# Fitting a minibinder to a tRNA methyltransferase

A tyrosine on one of the target's helices sits in the middle of this site, touched by the starting binder's N-terminal loop and its first two helices. The target is a putative tRNA (cytidine(34)-2'-O)-methyltransferase from a Planctomycetota bacterium, and the binder is a 67-residue miniprotein. Every structure and outcome here comes from computation, with nothing measured at the bench.

Target sequence: MHLVLVHPEIPNNTGCIGRLAVGLGLPLHLVQPIGFSLEDKYLKRAGLDYWSKVDLRLHENWSACLKSLGATTERLHFFTARGGTSLFDVGFSKDAILVFGGESQGLPAEILDAFPSQRVRIPIKNEIRSLNIADAVCLAAYTALVSAEMPLP

Starting binder: QPRFFDFLNFKDPEGASILIYMFEAMFKYYYRRKNLSPETREFLREILEELNEAFGDEFPSFKRYLQ

The predicted pose of the binder on its target:
Amino acid sequence: MHLVLVHPEIPNNTGCIGRLAVGLGLPLHLVQPIGFSLEDKYLKRAGLDYWSKVDLRLHENWSACLKSLGATTERLHFFTARGGTSLFDVGFSKDAILVFGGESQGLPAEILDAFPSQRVRIPIKNEIRSLNIADAVCLAAYTALVSAEMPLP
Amino acid sequence: QPRFFDFLNFKDPEGASILIYMFEAMFKYYYRRKNLSPETREFLREILEELNEAFGDEFPSFKRYLQ
Repeated sequence: MHLVLVHPEIPNNTGCIGRLAVGLGLPLHLVQPIGFSLEDKYLKRAGLDYWSKVDLRLHENWSACLKSLGATTERLHFFTARGGTSLFDVGFSKDAILVFGGESQGLPAEILDAFPSQRVRIPIKNEIRSLNIADAVCLAAYTALVSAEMPLP
Repeated sequence: QPRFFDFLNFKDPEGASILIYMFEAMFKYYYRRKNLSPETREFLREILEELNEAFGDEFPSFKRYLQ
């Protein structure tokens, strides 16, 4: 199972997701451009002692990320507020690739339009209050681990 | 110590409430399914126990799922 952030913008969120990725034993992929330096102090503070332990995979662009993963359509899951299968109705495999967008724009439309059947919606009662990306990744990753029969020891 | 959730910052009460509601929805959906393996049910129970320990005073619904 893999976590992918496409064009992340807020270093604190990426740092928190890095800690989560270490705790879950999952590789974290970042797709450039990134809105901050990997040497950013707020990223490192949010990662605490865990950031150096992140299995970090940096990609020049989305196409490079797909190629590096050998990604098939069925492995890809694109988290968006705009339609898609409810998170709780997705059958995640052990090799699933969970893909999240940047904080201000979400996933690029060209990425979502290339994989229309692979969109996943996190159902929330009030769309005025969008979920923070680190919280969205936390919920999605734990849900996907349960669905894929991947219990932690 | 560890935790599943010590990686998150719940300082925003509205953000914490939304995330906890969504974990509650996950437990409601998966916890009572008959086709999960015993290992995955125990993992789900451990997640729920940590949420109840950390947030059960503010969010008593986690205690109901442990019963």

That tyrosine is target Tyr142. It shares a largely hydrophobic surface with Phe88, Cys138, Leu139 and Val146, bordered by the charged Arg19, Asp89 and Glu149. Each design is compared with the baseline, meaning the best binder up to that point.

## Where the binder's helices meet the rim

T40W likely makes the starting design a looser binder. Binder Thr40, in helix 2, rests against target Val146 and Glu149 and hydrogen bonds to the glutamate. The tryptophan version has no reliable predicted pose, so I can only infer that the ring is too bulky or the hydroxyl is missed. Thr40 stays.

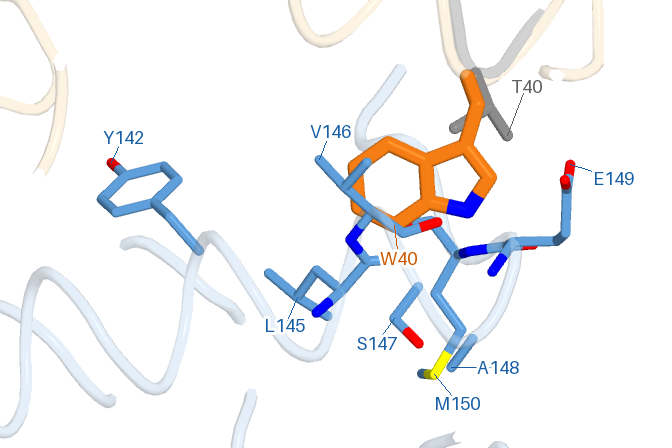
T40W laid onto the earlier pose near target Val146 and Glu149, with the old side chain gray, the new one orange and target residues blue. The close-ups each come from a single predicted structure, whose polar contacts are dashed; only those that persist from model to model count as bonds in the text.

Adding Y29K should make binding tighter. Binder Tyr29, in helix 1, lies against target Phe88 and hydrogen bonds to its backbone and to Asp89. Lysine keeps the backbone bond and forms a salt bridge with Asp89, a charge pairing that plausibly explains the gain. Contacts shift elsewhere too: binder Leu36 reaches target Glu149, while binder Asp6 loses its backbone bond to target Arg19. Y29K joins the baseline.

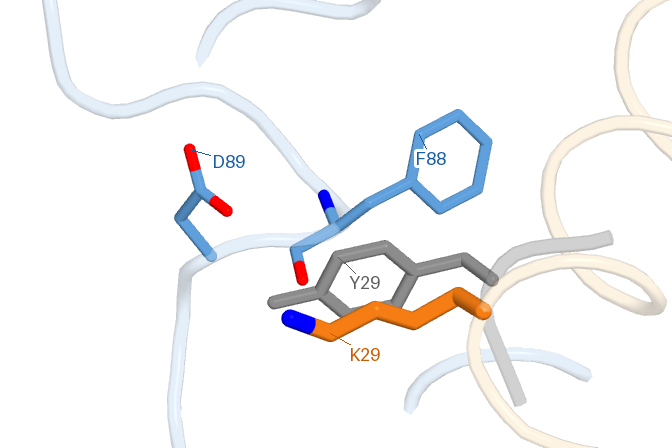
Y29K beside target Phe88 and Asp89.

## The N-terminal loop and the hydrophobic centre

With F4M and F7Y together, the design is predicted to bind much like the baseline. In the binder's loop, Phe4 touches target Leu20 and Tyr142, and Phe7 touches target Cys16 and Arg19. Met4 keeps only Tyr142 and Tyr7 only Arg19, suggesting that the lost contacts contribute little here. Neither edit is kept.

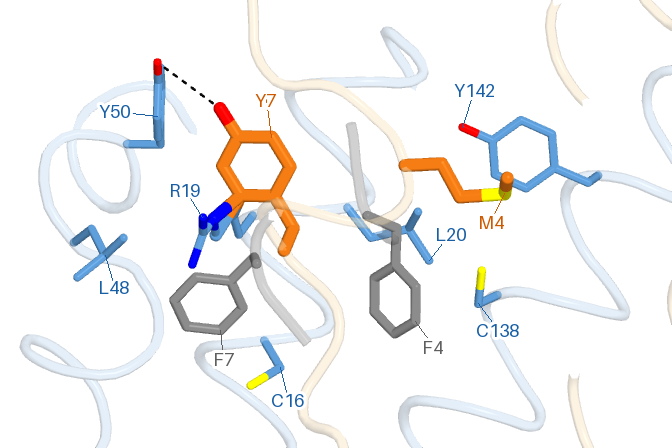
F4M and F7Y near target Cys16, Arg19, Leu20 and Tyr142.

As far as predicted binding goes, F23Y is detrimental. Binder Phe23, in helix 1, nestles among target Cys138, Leu139 and Tyr142, whereas tyrosine retains only Leu139. Burying a hydroxyl without a partner is costly, which may be why this hydrophobic spot suits the plain ring better. Phe23 stays.

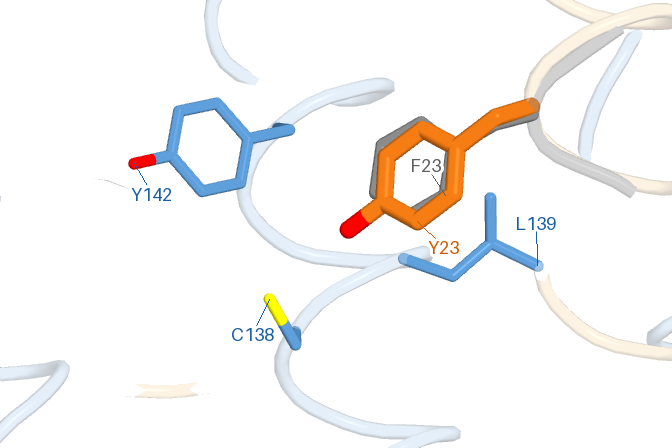
F23Y with target Cys138, Leu139 and Tyr142.

F7I likely leaves the binder neither tighter nor looser. Isoleucine keeps the loop's contact with target Arg19 and gives up Cys16, as tyrosine did. Resting on the arginine apparently does not require an aromatic ring. The baseline is unchanged.

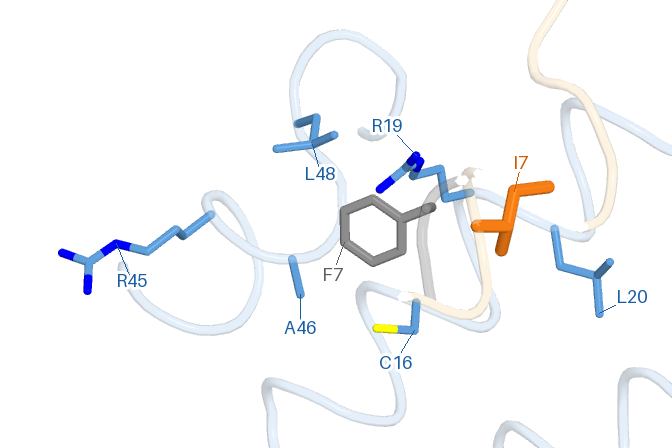
F7I near target Cys16, Arg19 and Leu20.

## Around target Glu149

Adding T40W to the baseline that now carries Lys29 should make binding much weaker. Here binder Thr40 sits against target Val146, and again the tryptophan design cannot be placed with confidence. This baseline shows no hydrogen bond from Thr40 to target Glu149, so crowding fits both results better than loss of that bond alone. The edit is dropped.

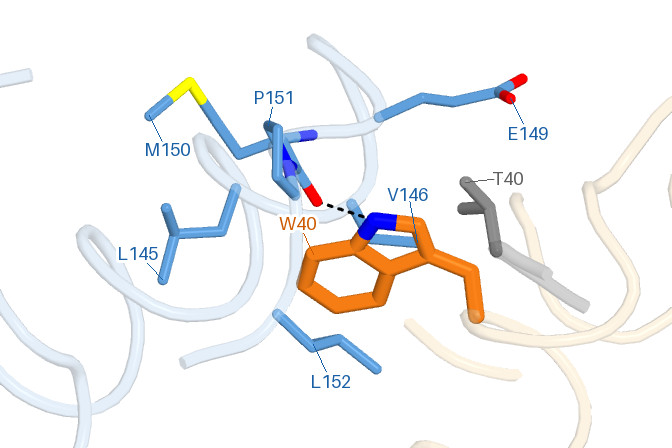
T40W near target Val146, Glu149 and Pro151.

With L36D and S37N, the design is expected to bind far more loosely. In the loop between the binder's helices, Leu36 leans on target Glu149, and Ser37 hydrogen bonds to it through both backbone and side chain. No dependable pose emerges for the pair. Aspartate could repel the glutamate and asparagine could spoil the bonding geometry, but their effects cannot be separated. Both edits are discarded.

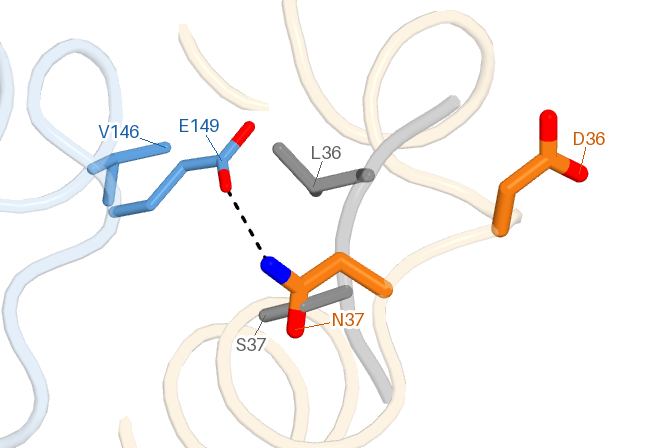
L36D and S37N near target Val146 and Glu149.

## The surface flanking target Tyr142

For predicted binding, F4M alone is neutral. Binder Phe4 touches target Leu20 and Tyr142, while methionine reaches just the tyrosine. A flexible hydrophobic side chain seems an adequate substitute for the ring, but the baseline keeps Phe4.

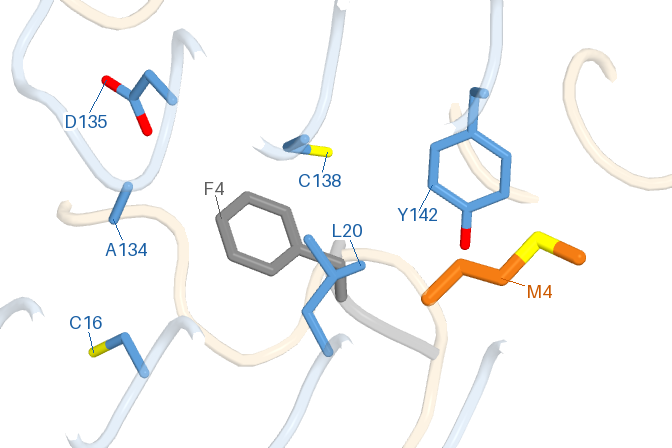
F4M near target Leu20, Cys138 and Tyr142.

G15D likely makes the binder no tighter and no looser. Binder Gly15, in helix 1, only grazes target Arg129, Leu131 and Asp135, and aspartate similarly skims Ser130, Leu131 and Asp135. The position probably engages too lightly for the new charge to matter. Gly15 stays.

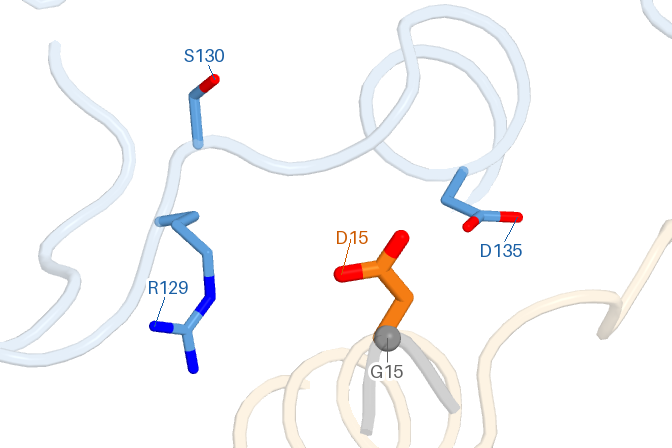
G15D near target Arg129, Ser130 and Asp135.

Adding F7H and F43W should tighten binding. Binder position 7 trades target Cys16 and Arg19 for contact with Leu20 and a hydrogen bond to Tyr142, and binder Asp6 regains its backbone bond to target Arg19. In helix 2, Trp43 meets the same target residues as Phe43: Tyr142, Leu145, Val146, Pro151 and Leu152. The histidine's polar contact, fuller coverage by the larger indole, or both could be responsible. Both edits enter the baseline.

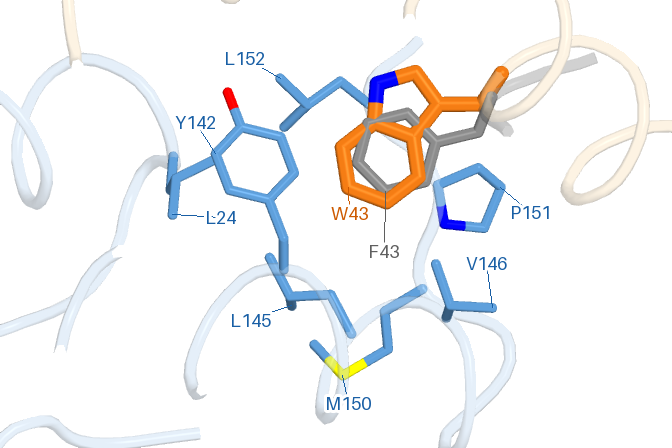
F43W among target Tyr142, Leu145, Val146, Pro151 and Leu152.

With P2K and the reversal W43F, the design is predicted to bind more loosely. Binder Pro2 rests on target Gly23, whereas lysine finds no lasting partner. Position 43 keeps the same neighbours with its smaller ring. New hydrogen bonds from binder Arg3 and Phe4 evidently do not compensate. Losing proline's rigidity or tryptophan's surface could each matter, so this does not isolate the value of Trp43. Pro2 and Trp43 remain.

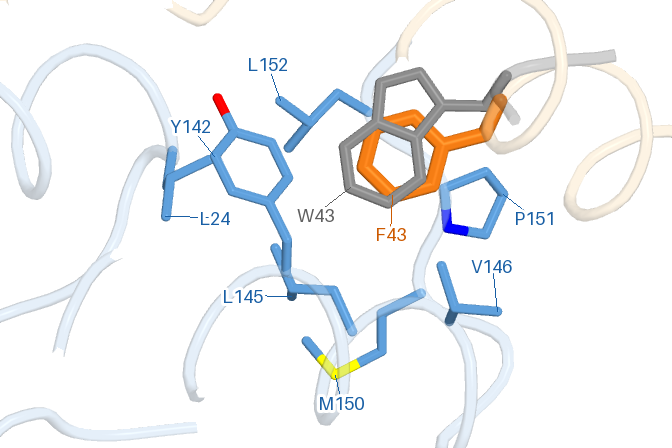
W43F among target Tyr142, Leu145, Val146, Pro151 and Leu152.

As for modelled binding, H7D is detrimental. Binder His7 touches target Leu20 and hydrogen bonds to Tyr142. Aspartate instead forms a salt bridge with target Arg19, and binder Asp6 loses its backbone bond to that arginine. The new ion pair seems worth less than the arrangement it displaces, and His7 stays.

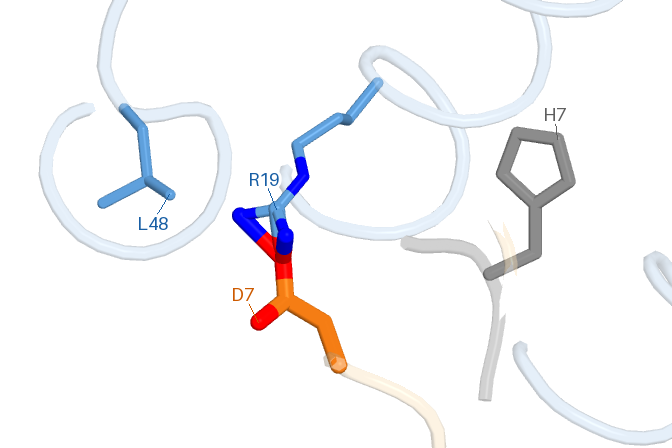
H7D near target Arg19 and Leu48, with the old binder laid onto the new pose.

## The edges of the interface

K28R likely makes the binder tighter than the baseline. Neither lysine nor arginine at this helix 1 position holds a consistent contact with the target, so the contacts do not explain the gain. Arg28 is carried forward.

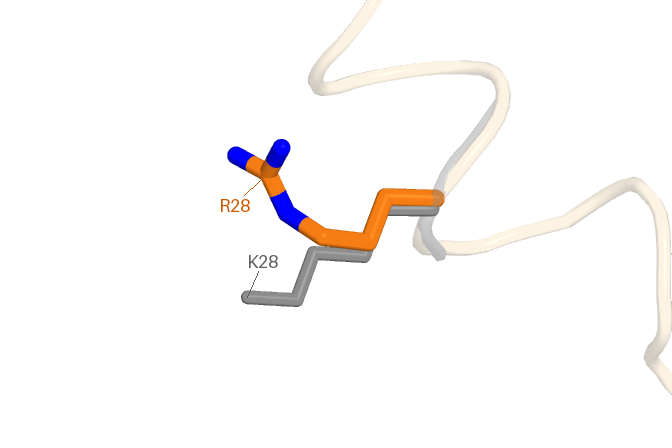
K28R on the binder, with no target residue close enough to draw.

Adding F4Q and N35D should weaken binding. Binder Gln4 still touches target Tyr142 and adds Leu20, but binder His7, which rests on both in this baseline, loses them. Binder position 35 only brushes target Glu149 before and after. A polar residue may rearrange the N-terminal loop, or the new acid may repel Glu149, and this design cannot tell us which. Neither edit is kept.

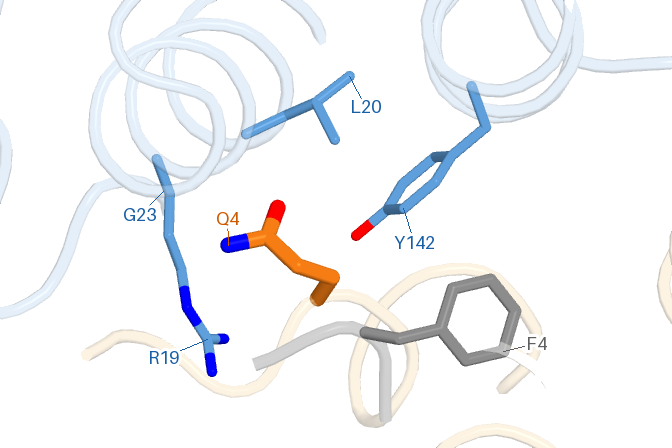
F4Q near target Arg19, Leu20, Gly23 and Tyr142.

With R3F, the binder is expected to hold the target more loosely. Binder Arg3 makes only glancing contact with target Tyr142, and phenylalanine does the same with Arg19. The cost looks indirect: binder Asp6 loses its backbone bond to target Arg19, and binder His7 leaves target Leu20 and Tyr142, even as the loop's Phe4 and Phe5 gain contacts. Arg3 stays.

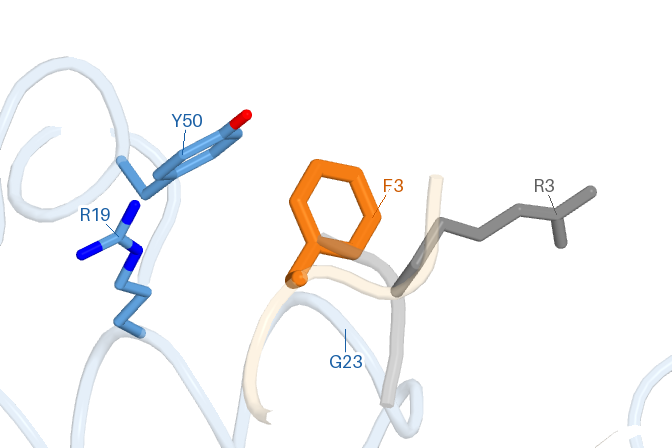
R3F near target Arg19, Gly23 and Tyr50.

As far as predicted binding goes, R3F with H7I is strongly detrimental. Binder Phe3 has no stable partner, and Ile7 keeps target Leu20 but exchanges Tyr142 for Cys138. Binder Asp12 also loses its salt bridge to target Arg129. The drop exceeds that of R3F alone, suggesting that histidine offers something here that isoleucine lacks, even though isoleucine could stand in for phenylalanine earlier. Both edits are dropped.

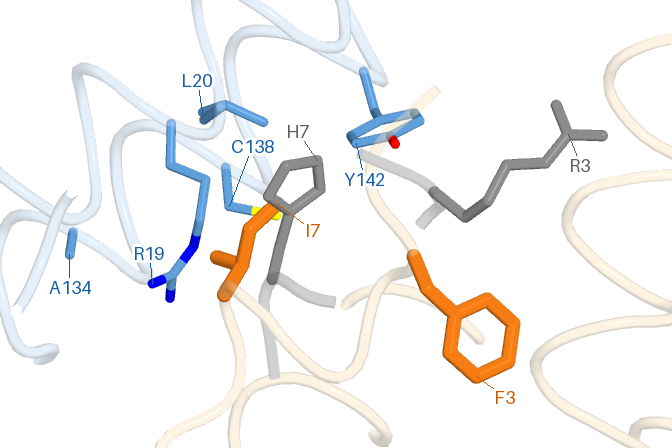
R3F and H7I near target Arg19, Leu20, Cys138 and Tyr142.

## The whole interface

The best design carries F7H, K28R, Y29K and F43W. It has a confidently modelled interface and is predicted to bind far better than the start.

Final binder: QPRFFDHLNFKDPEGASILIYMFEAMFRKYYRRKNLSPETREWLREILEELNEAFGDEFPSFKRYLQ

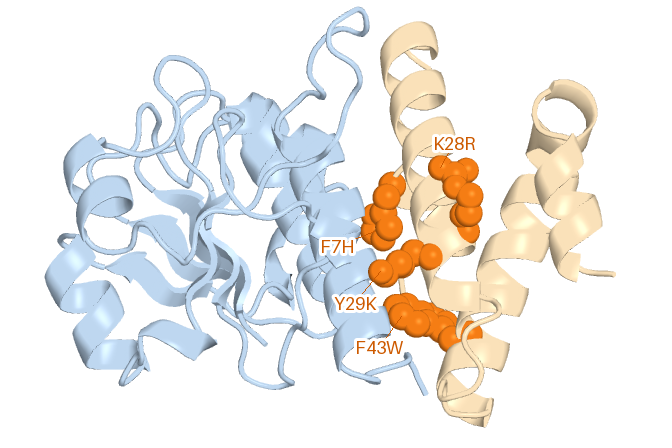
The final complex, with the target pale blue, the binder pale orange and the side chains changed by F7H, K28R, Y29K and F43W as orange spheres.

The predictions favor a hydrophobic centre. Binder Leu19, Met22, Phe23 and Met26 cover the target surface around Phe88, Leu139 and Tyr142, with phenylalanine preferred over tyrosine at 23. A large aromatic at binder position 43 covers the patch formed by target Tyr142, Leu145, Val146, Pro151 and Leu152, although tryptophan's own contribution is never isolated.

Around that centre they favor well-placed polar groups on the binder: Lys29 pairing with target Asp89, small hydroxyl-bearing Ser37 and Thr40 beside target Glu149, and His7 against target Leu20 and Tyr142. Binder position 4 accepts phenylalanine or methionine, position 15 tolerates aspartate, and Arg28 helps for no visible reason.

On the binder, the predictions argue against tryptophan at 40, aspartate at 7, phenylalanine at 3, and the pairs L36D with S37N, F4Q with N35D, and P2K with W43F. They also favor judging the N-terminal loop as a whole, since a new contact there, even a salt bridge, can come with weaker predicted binding.